# Single Substitutions in an Antibody Fv Directed at a Rhizobium Rap1a Domain

The target is a Rap1a immunity protein domain-containing protein from Rhizobium, possibly a single domain of it: MCAGLLCLPGGPALSKEKKVEFTVGDMLDHADEPRWFSAIVGAGKGIEGANLVMEGTKRPTLYCPPRRLAVTGDQYVRILRGYVEKNPDLAKQEMGSYGWIMAEALADTFPCRD

The starting binder is an antibody Fv with heavy (HC) and light (LC) variable domains: VH: EVQLEQSGAELMKPGASVKISCKATGYTFTLGLIEWIKQRPGHSLEWIGEIVSVIDYIYYNEKVKGKVTFTADASSNTAYMQLSSLTSEDSAVYYCARTYEGKKYWGQGTTLTVSS VL: DIELTQSPATLSVTPGDSVSLSCRASQSVGNRLHWYQQKSHESPRLLIKYADQRMSGIPSRFSGSGSGTDFTLSINSVETEDFGVYFCQQLYSDPFTFGGGTKLDIK

Predicted starting complex, target first:
């Protein structure tokens, strides 16, 4: 424990506390901050890029957005948030999961007919 | 089981407005992309437009601009179509539709009758 | 807007006959064309997606073919449950227009 070491007031609770993982829910709660906004948008743009590669090579795409729609940064955040709100266990995932959760969110929002 | 449940038949007078609802049930996910389709008696299907409410994306067929307004309530998974300044040309069955897991689901249709 | 012209407008047949329904687009739509069946007082049912991909649960007597501007829905050995109206829809460019329909009637 704190045996043989000075226990600091308020701080020494470390011996019982677990590290709080930064979750997807935490990321969404801070999505207006540049770092987290950029992370979420980056995932969306990366998945869009992969989708375009599949389309350009005539392979099945992950999702099928309307052709006239160019998804903006704010829209990626809203897609992710809306999906997580309907699937609350996803909010508890450690934040590294946001990439695959975004992929699921895009496929839910813009399904292809396969 | 996925279902799109539409509001019931409407009998309206010319010049009025009406709001048709389309509630998605049997999912654990978002409303997604909802399409609206019109069919006058004895006529073909007419694509009215589409909405992705989570991102405020709406597209109306130019033929119906100014006639229809799409809205949605994400918390109840319900899409709405409002028709304004009703005329006899608006008398039709109106459908909502959505694709999910490779299948296309249609509402049962809402019959609108506009009579003088 | 892309116009879809369906022919014939009406087709009267006896159960057991084989038929072909035509849909022609005013410009190329690639393979982005769907076929629907609508029976009296029912919502449309998607039969064939992307010109030739039969939907799950649709009998094998239905098949689709074509690309570009000319598309065909074939029904081998029509059954009494097949009577109704058939529509094509293009999914290439909004507005996603429908054809005028072909009514399949019992003779």
């Amino acid at each position: 424990m704190c045996a043989g070491l000075l226990c600091l007031p308020g701080g020494p609770a470390l011996s019982k506390e677990k590290k709080v993982e930064f979750t997807v829910g935490d990321m969404l709660d801070h999505a207006d901050e540049p770092r987290w906004f950029s992370a979420i948008v980056g995932a969306g743009k990366g998945i869009e890029g992969a989708n375009l590669v599949m389309e350009g090579t005539k392979r099945p795409t992950l999702y099928c957005p309307p052709r006239r729609l160019a998804v903006t940064g704010d829209q990626y955040v809203r897609i992710l948030r809306g999906y997580v709100e309907k699937n609350p266990d996803l909010a508890k995932q450690e934040m590294g999961s946001y990439g695959w959760i975004m992929a699921e969110a895009l496929a839910d929002t813009f399904p292809c007919r396969d | 089981e996925v279902q799109l449940e539409q509001s019931g038949a409407e009998l309206m007078k010319p010049g009025a407005s009406v709001k048709i609802s389309c509630k998605a049930t049997g999912y654990t996910f978002t409303l997604g992309l909802i399409e609206w389709i019109k069919q006058r008696p004895g006529h073909s299907l007419e694509w009215i437009g589409e909405i992705v409410s989570v991102i405020d994306y709406i597209y109306y067929n130019e033929k119906v601009k100014g006639k229809v307004t799409f809205t949605a309530d994400a918390s109840s998974n319900t899409a709405y179509m409002q028709l304004s300044s009703l005329t006899s040309e608006d008398s039709a069955v109106y459908y909502c539709a959505r694709t999910y897991e490779g299948k296309k689901y249609w509402g049962q249709g809402t019959t609108l009758t506009v009579s003088s | 807007d892309i116009e879809l012209t369906q022919s014939p407008a009406t087709l009267s047949v006896t159960p057991g006959d084989s038929v072909s329904l035509s849909c022609r687009a005013s410009q190329s739509v690639g393979n982005r064309l769907h076929w629907y069946q609508q029976k009296s007082h029912e919502s449309p049912r998607l039969l064939i997606k992307y010109a030739d991909q039969r939907m799950s649960g649709i009998p094998s007597r239905f098949s689709g073919s074509g690309s570009g501007t000319d598309f065909t829905l074939s029904i081998n050995s029509v059954e009494t449950e097949d009577f109704g109206v058939y529509f094509c829809q293009q999914l290439y460019s909004d507005p996603f227009t429908f054809g005028g329909g072909t009514k399949l009637d019992i003779k």

The site combines helical target residues (Gln75, Arg78, Ile79, Gly82, Tyr83, Lys86, Asp108 and Thr109) with two loop segments, Pro66 to Leu69 and Phe110 to Asp114. Numbering is sequential along each chain and follows no antibody scheme. All structures and binding changes are computed predictions, not measurements. Each candidate is compared with the template, the best design so far.

## 1. LC D94Q

The LC D94Q candidate is predicted to associate with the target less readily than the starting design, which remains the template. The substitution removes a negative charge from CDR-L3. Neither Fv can be placed reliably on the target, so contacts cannot explain the difference.

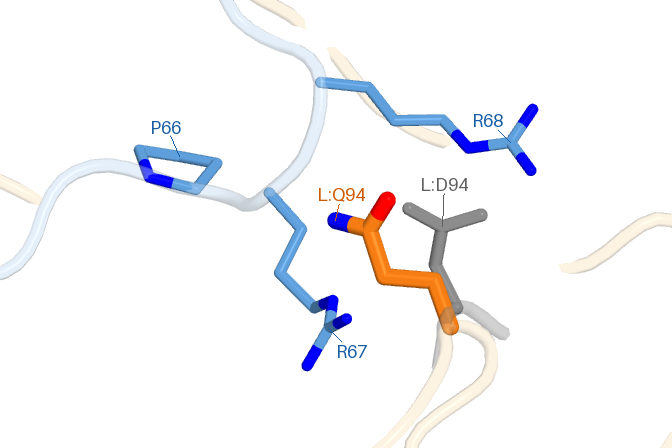
LC D94Q near target Pro66, Arg67 and Arg68, with the old side chain gray, the new one orange and target residues blue. Dashes in these pictures mark polar contacts in a single prediction; the text counts only contacts that most of the models share.

## 2. LC Y92E

It would seem that LC Y92E leaves predicted affinity higher. Where the template has no dependable binding mode, the new CDR-L3 glutamate forms a salt bridge and a backbone hydrogen bond with target Arg67. This charge pairing plausibly helps to anchor the Fv, and the candidate becomes the template.

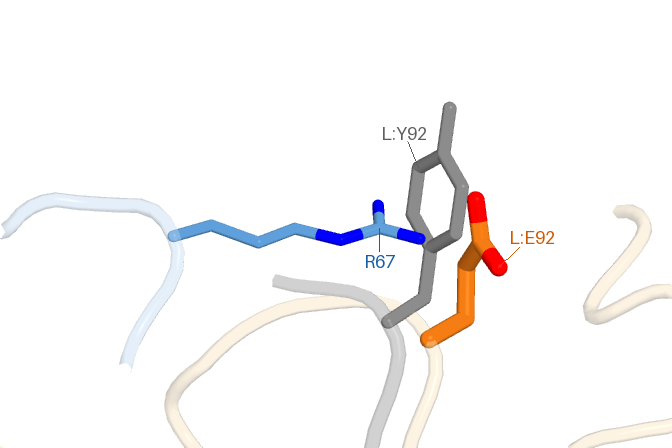
LC Y92E beside target Arg67.

## 3. HC T99R

Modeling suggests that, upon HC T99R, the binder loses much of its affinity. HC Thr99, in CDR-H3, rests against target Pro111, whereas the arginine candidate finds no convincing placement. A long, charged side chain may be hard to accommodate here, and threonine stays.

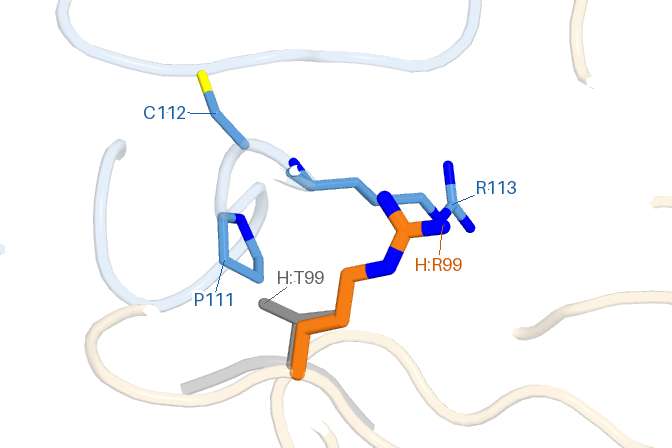
HC T99R, overlaid on the template's pose, with target Pro111, Cys112 and Arg113.

## 4. HC Y59E

In silico, HC Y59E should lower affinity sharply. HC Tyr59, in CDR-H2, lies against target Arg68. Although glutamate could in principle pair with that arginine, the complex becomes uncertain, suggesting that the broad aromatic surface is more useful here than a complementary charge.

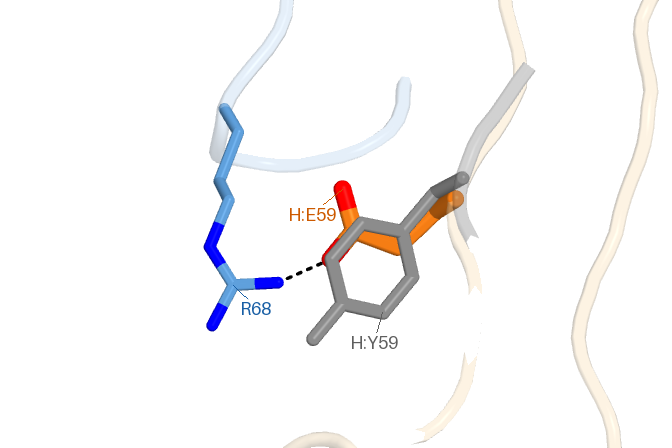
HC Y59E beside target Arg68.

## 5. HC T99V

With HC T99V, modeled binding appears greatly diminished. The template's contact with target Pro111 gives way to an ill-defined complex. Valine is nearly the size of threonine but has a methyl in place of its hydroxyl, so that hydroxyl may matter, perhaps in shaping CDR-H3.

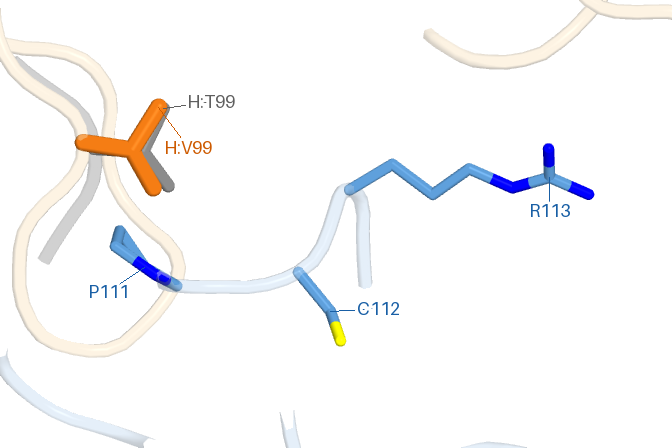
HC T99V with target Pro111, Cys112 and Arg113.

## 6. HC L33Q

The HC L33Q candidate is expected to bind less readily than the template. HC Leu33, in CDR-H1, touches target Pro66 and shares a backbone-to-backbone hydrogen bond with target Thr109. Glutamine has the same backbone yet yields no reliable pose, which suggests a preference for a nonpolar side chain.

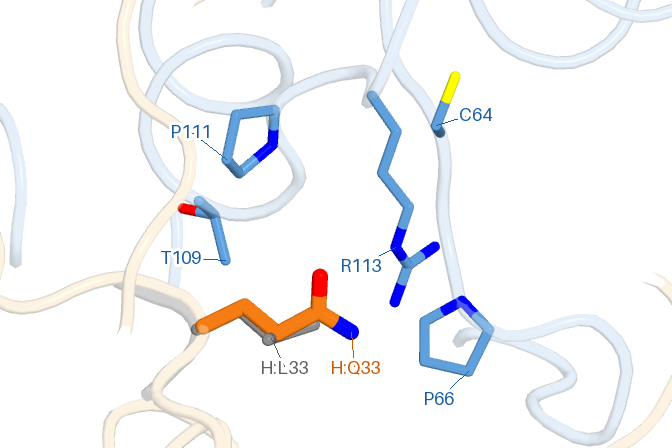
HC L33Q among target Cys64, Pro66, Thr109, Pro111 and Arg113.

## 7. LC D94E

LC D94E seems to leave computed affinity far lower. In the current template, LC Asp94 forms a salt bridge with target Arg68, while glutamate leaves the binding mode unresolved despite its identical charge. Since glutamine also fares worse, the position probably needs the shorter reach of aspartate.

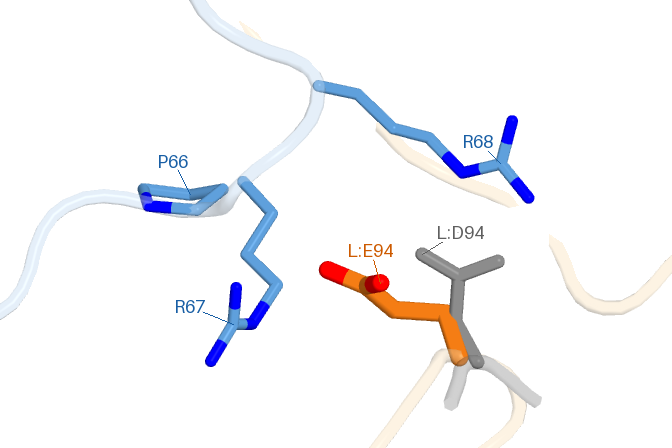
LC D94E near target Pro66, Arg67 and Arg68.

## 8. HC T28D

Modeling indicates that the binder gains substantial affinity upon HC T28D. This CDR-H1 threonine only grazes target Asn87, whereas aspartate settles against target Lys86. The opposite charges may help, although no salt bridge appears.

Neighboring contacts also shift. HC Tyr27 now packs against and hydrogen bonds to target Asp108, and HC Leu31 meets target Gly82. Meanwhile, HC Thr30 loses its hydrogen bonds to target Asp108, and HC Leu33 leaves target Pro66. The gain may therefore reflect a reseating of the whole loop. This candidate becomes the template.

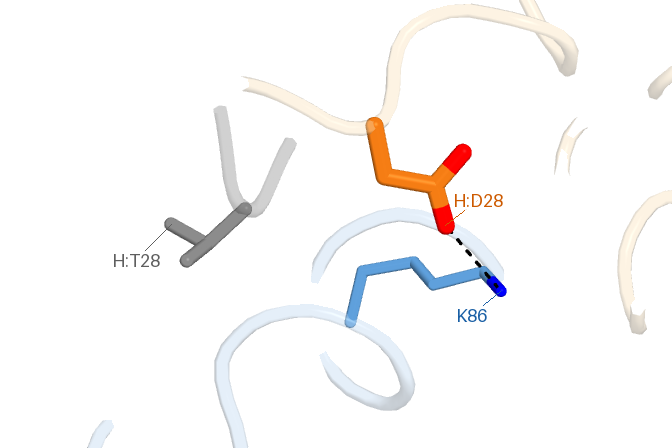
HC T28D beside target Lys86, with the previous binder overlaid on the new pose.

## 9. LC F96A

In silico, LC F96A should reduce affinity markedly. LC Phe96, in CDR-L3, packs against target Arg113, but alanine keeps no consistent contact. HC Glu50, HC Tyr57 and LC Asp94 gain interactions with target Arg68, while HC Asp28 loses target Lys86. Removing the ring may leave a gap that lets the interface shift unfavorably.

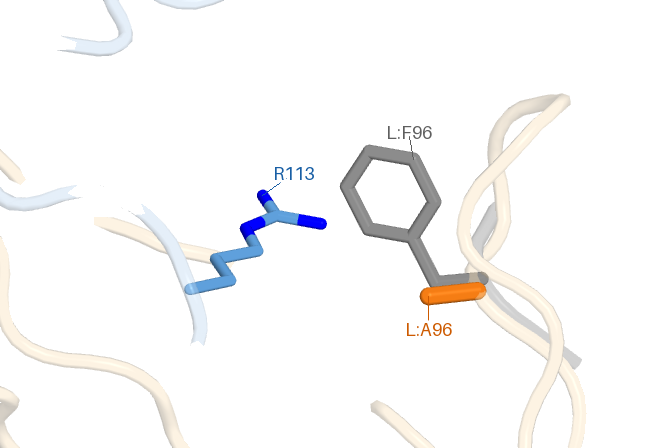
LC F96A beside target Arg113.

## 10. HC D56E

In the presence of HC D56E, predicted binding appears much weaker. HC Asp56, in CDR-H2, forms a salt bridge with target Arg78, which glutamate scarcely contacts. CDR-H1 also rearranges, with HC Tyr27 losing target Asp108 and HC Asp28 losing target Lys86. The extra methylene probably puts the charge out of position.

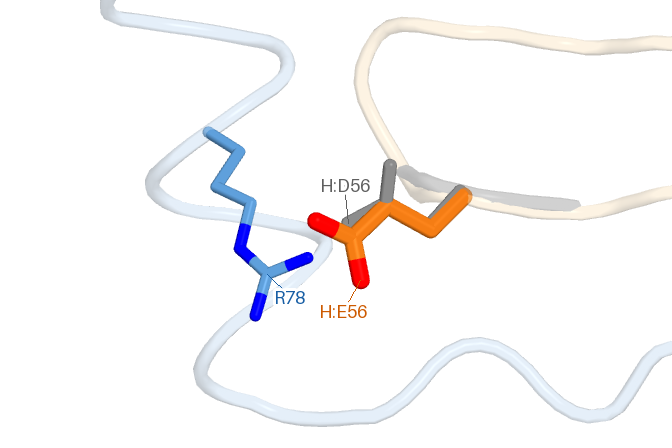
HC D56E beside target Arg78.

## 11. HC Y57V

The HC Y57V candidate is predicted to associate far less readily than the template. HC Tyr57, in CDR-H2, spans target Pro66, Arg68 and Leu69. With valine no trustworthy pose emerges, presumably because so small a side chain cannot cover this loop.

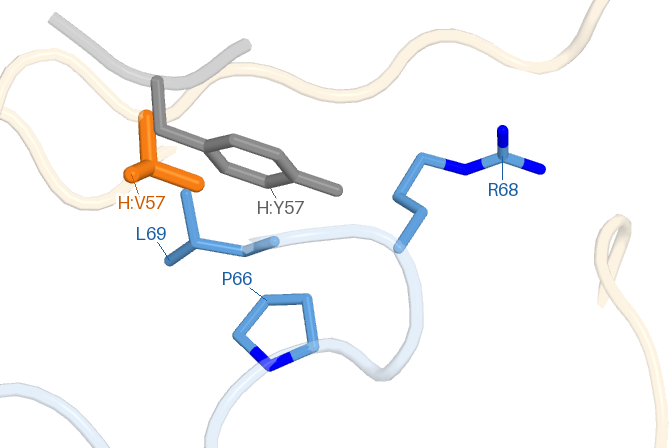
HC Y57V, overlaid on the template's pose, with target Pro66, Arg68 and Leu69.

## 12. HC T99M

It would seem that HC T99M leaves modeled affinity much lower. Methionine preserves the contact with target Pro111, but HC Thr30 replaces HC Tyr27 at target Asp108, and HC Leu31 loses target Gly82. Replacing threonine may thus disturb the seating of CDR-H1 even when local packing survives.

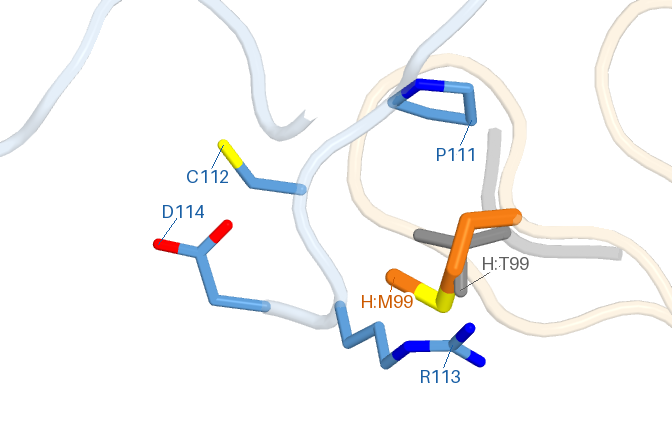
HC T99M with target Pro111, Cys112, Arg113 and Asp114.

## 13. HC V54A

Modeling suggests that the binder loses affinity upon HC V54A. HC Val54, in CDR-H2, sits against target Arg78 and Ile79 on a helix. Alanine exchanges this packing for a backbone hydrogen bond to target Arg78, which apparently does not repay the lost nonpolar surface.

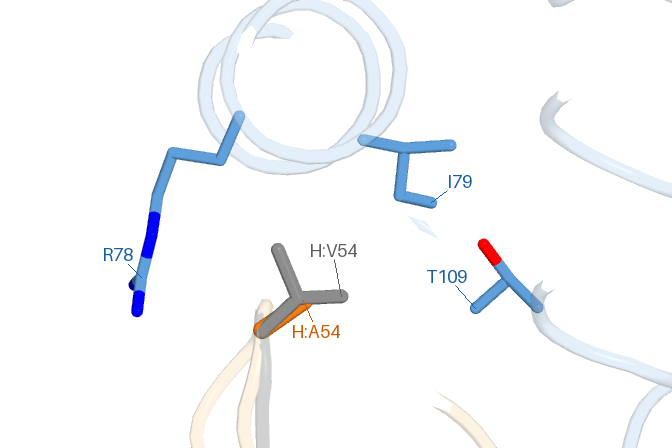
HC V54A with target Arg78, Ile79 and Thr109.

## 14. LC Y50R

In silico, LC Y50R should raise affinity. The CDR-L2 tyrosine touches target Asp114, and arginine keeps that contact while adding a salt bridge. However, LC Lys49 loses its own packing and bridge there, so one charge pair replaces another.

Elsewhere, HC Leu33 gains packing with target Pro111 and Arg113, and HC Glu35 with target Arg113, which LC Phe96 no longer contacts. The benefit may come from this rearrangement once the tyrosine ring is gone. The substitution is carried forward.

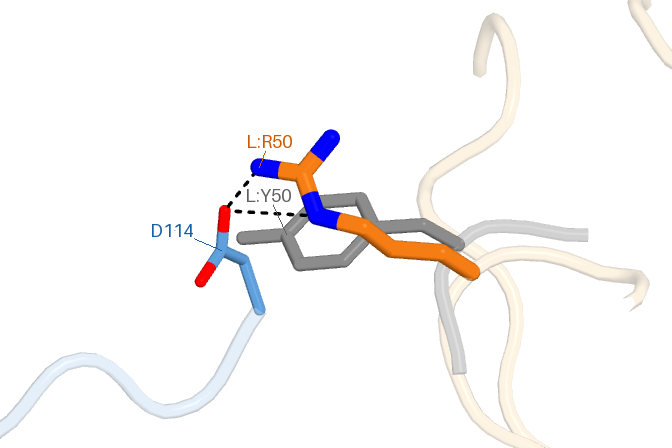
LC Y50R beside target Asp114.

## 15. HC T99L

With HC T99L, computed binding appears strongly diminished. Leucine reaches target Arg113 as well as Pro111, and LC Lys49 again touches target Asp114, but HC Leu33 and HC Glu35 lose their newly gained packing. Together with arginine, valine and methionine, this suggests that the position needs both the compactness and the hydroxyl of threonine.

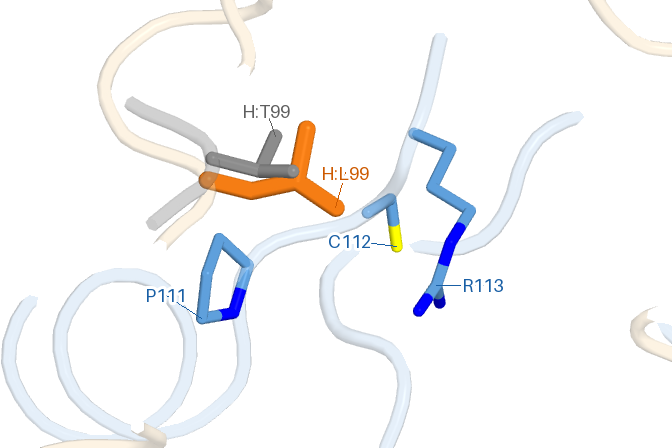
HC T99L with target Pro111, Cys112 and Arg113.

## 16. LC R50G

The LC R50G candidate is predicted to associate about as readily as the template, which is retained. Glycine gives up both the packing and the salt bridge with target Asp114 and makes no lasting contact. The earlier gain at this position may therefore owe more to removing tyrosine than to adding arginine.

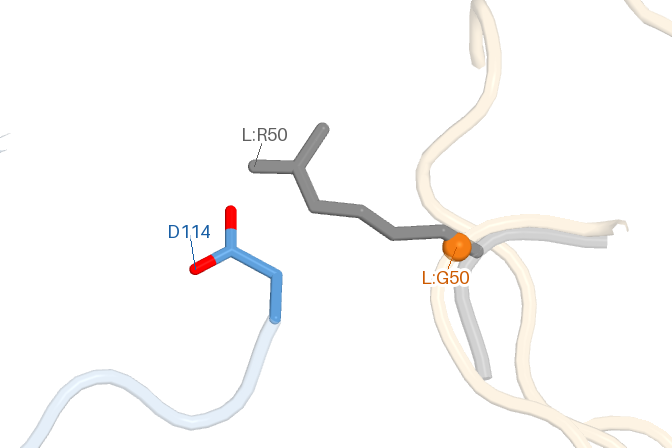
LC R50G beside target Asp114.

## The final design and the target's preferences

The best design carries HC T28D and LC Y50R/Y92E: VH: EVQLEQSGAELMKPGASVKISCKATGYDFTLGLIEWIKQRPGHSLEWIGEIVSVIDYIYYNEKVKGKVTFTADASSNTAYMQLSSLTSEDSAVYYCARTYEGKKYWGQGTTLTVSS VL: DIELTQSPATLSVTPGDSVSLSCRASQSVGNRLHWYQQKSHESPRLLIKRADQRMSGIPSRFSGSGSGTDFTLSINSVETEDFGVYFCQQLESDPFTFGGGTKLDIK

It is predicted to bind far better than the starting Fv, and its interface is modeled with confidence.

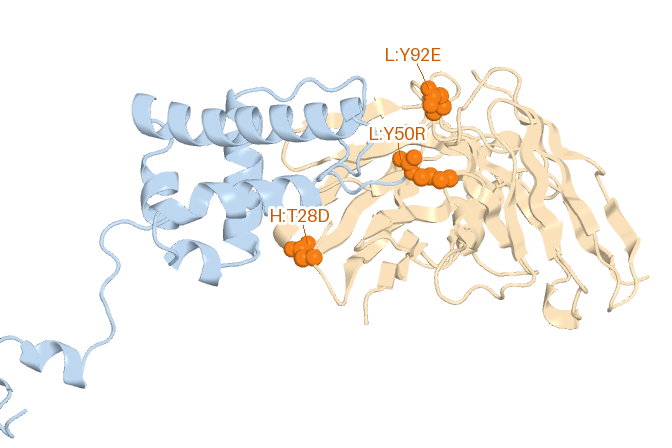
The final complex, with the target pale blue, the binder pale orange and the side chains that differ from the start as orange spheres.

The predictions favor acidic side chains facing the target's basic residues. LC Glu92 pairs with target Arg67, LC Asp94 with target Arg68 and HC Asp56 with target Arg78, while HC Asp28 lies against target Lys86. HC Glu35 and HC Glu50 bridge to target Arg113, and HC Arg98 and LC Arg32 to target Asp108 and Asp114 respectively, although these four binder positions are untested.

For packing, the predictions favor tyrosines at HC 57 and 59 over the target's Pro66 to Leu69 loop, nonpolar bulk at HC 33 and 54, phenylalanine at LC 96, and threonine at HC 99 against target Pro111. LC 50 accepts arginine or glycine, with tyrosine less suitable. The modeled outcomes argue against replacing HC Thr99, trimming the other packing residues or making them more polar, and lengthening HC Asp56 or LC Asp94 to glutamate, since the placement of a charge seems to matter as well as its sign.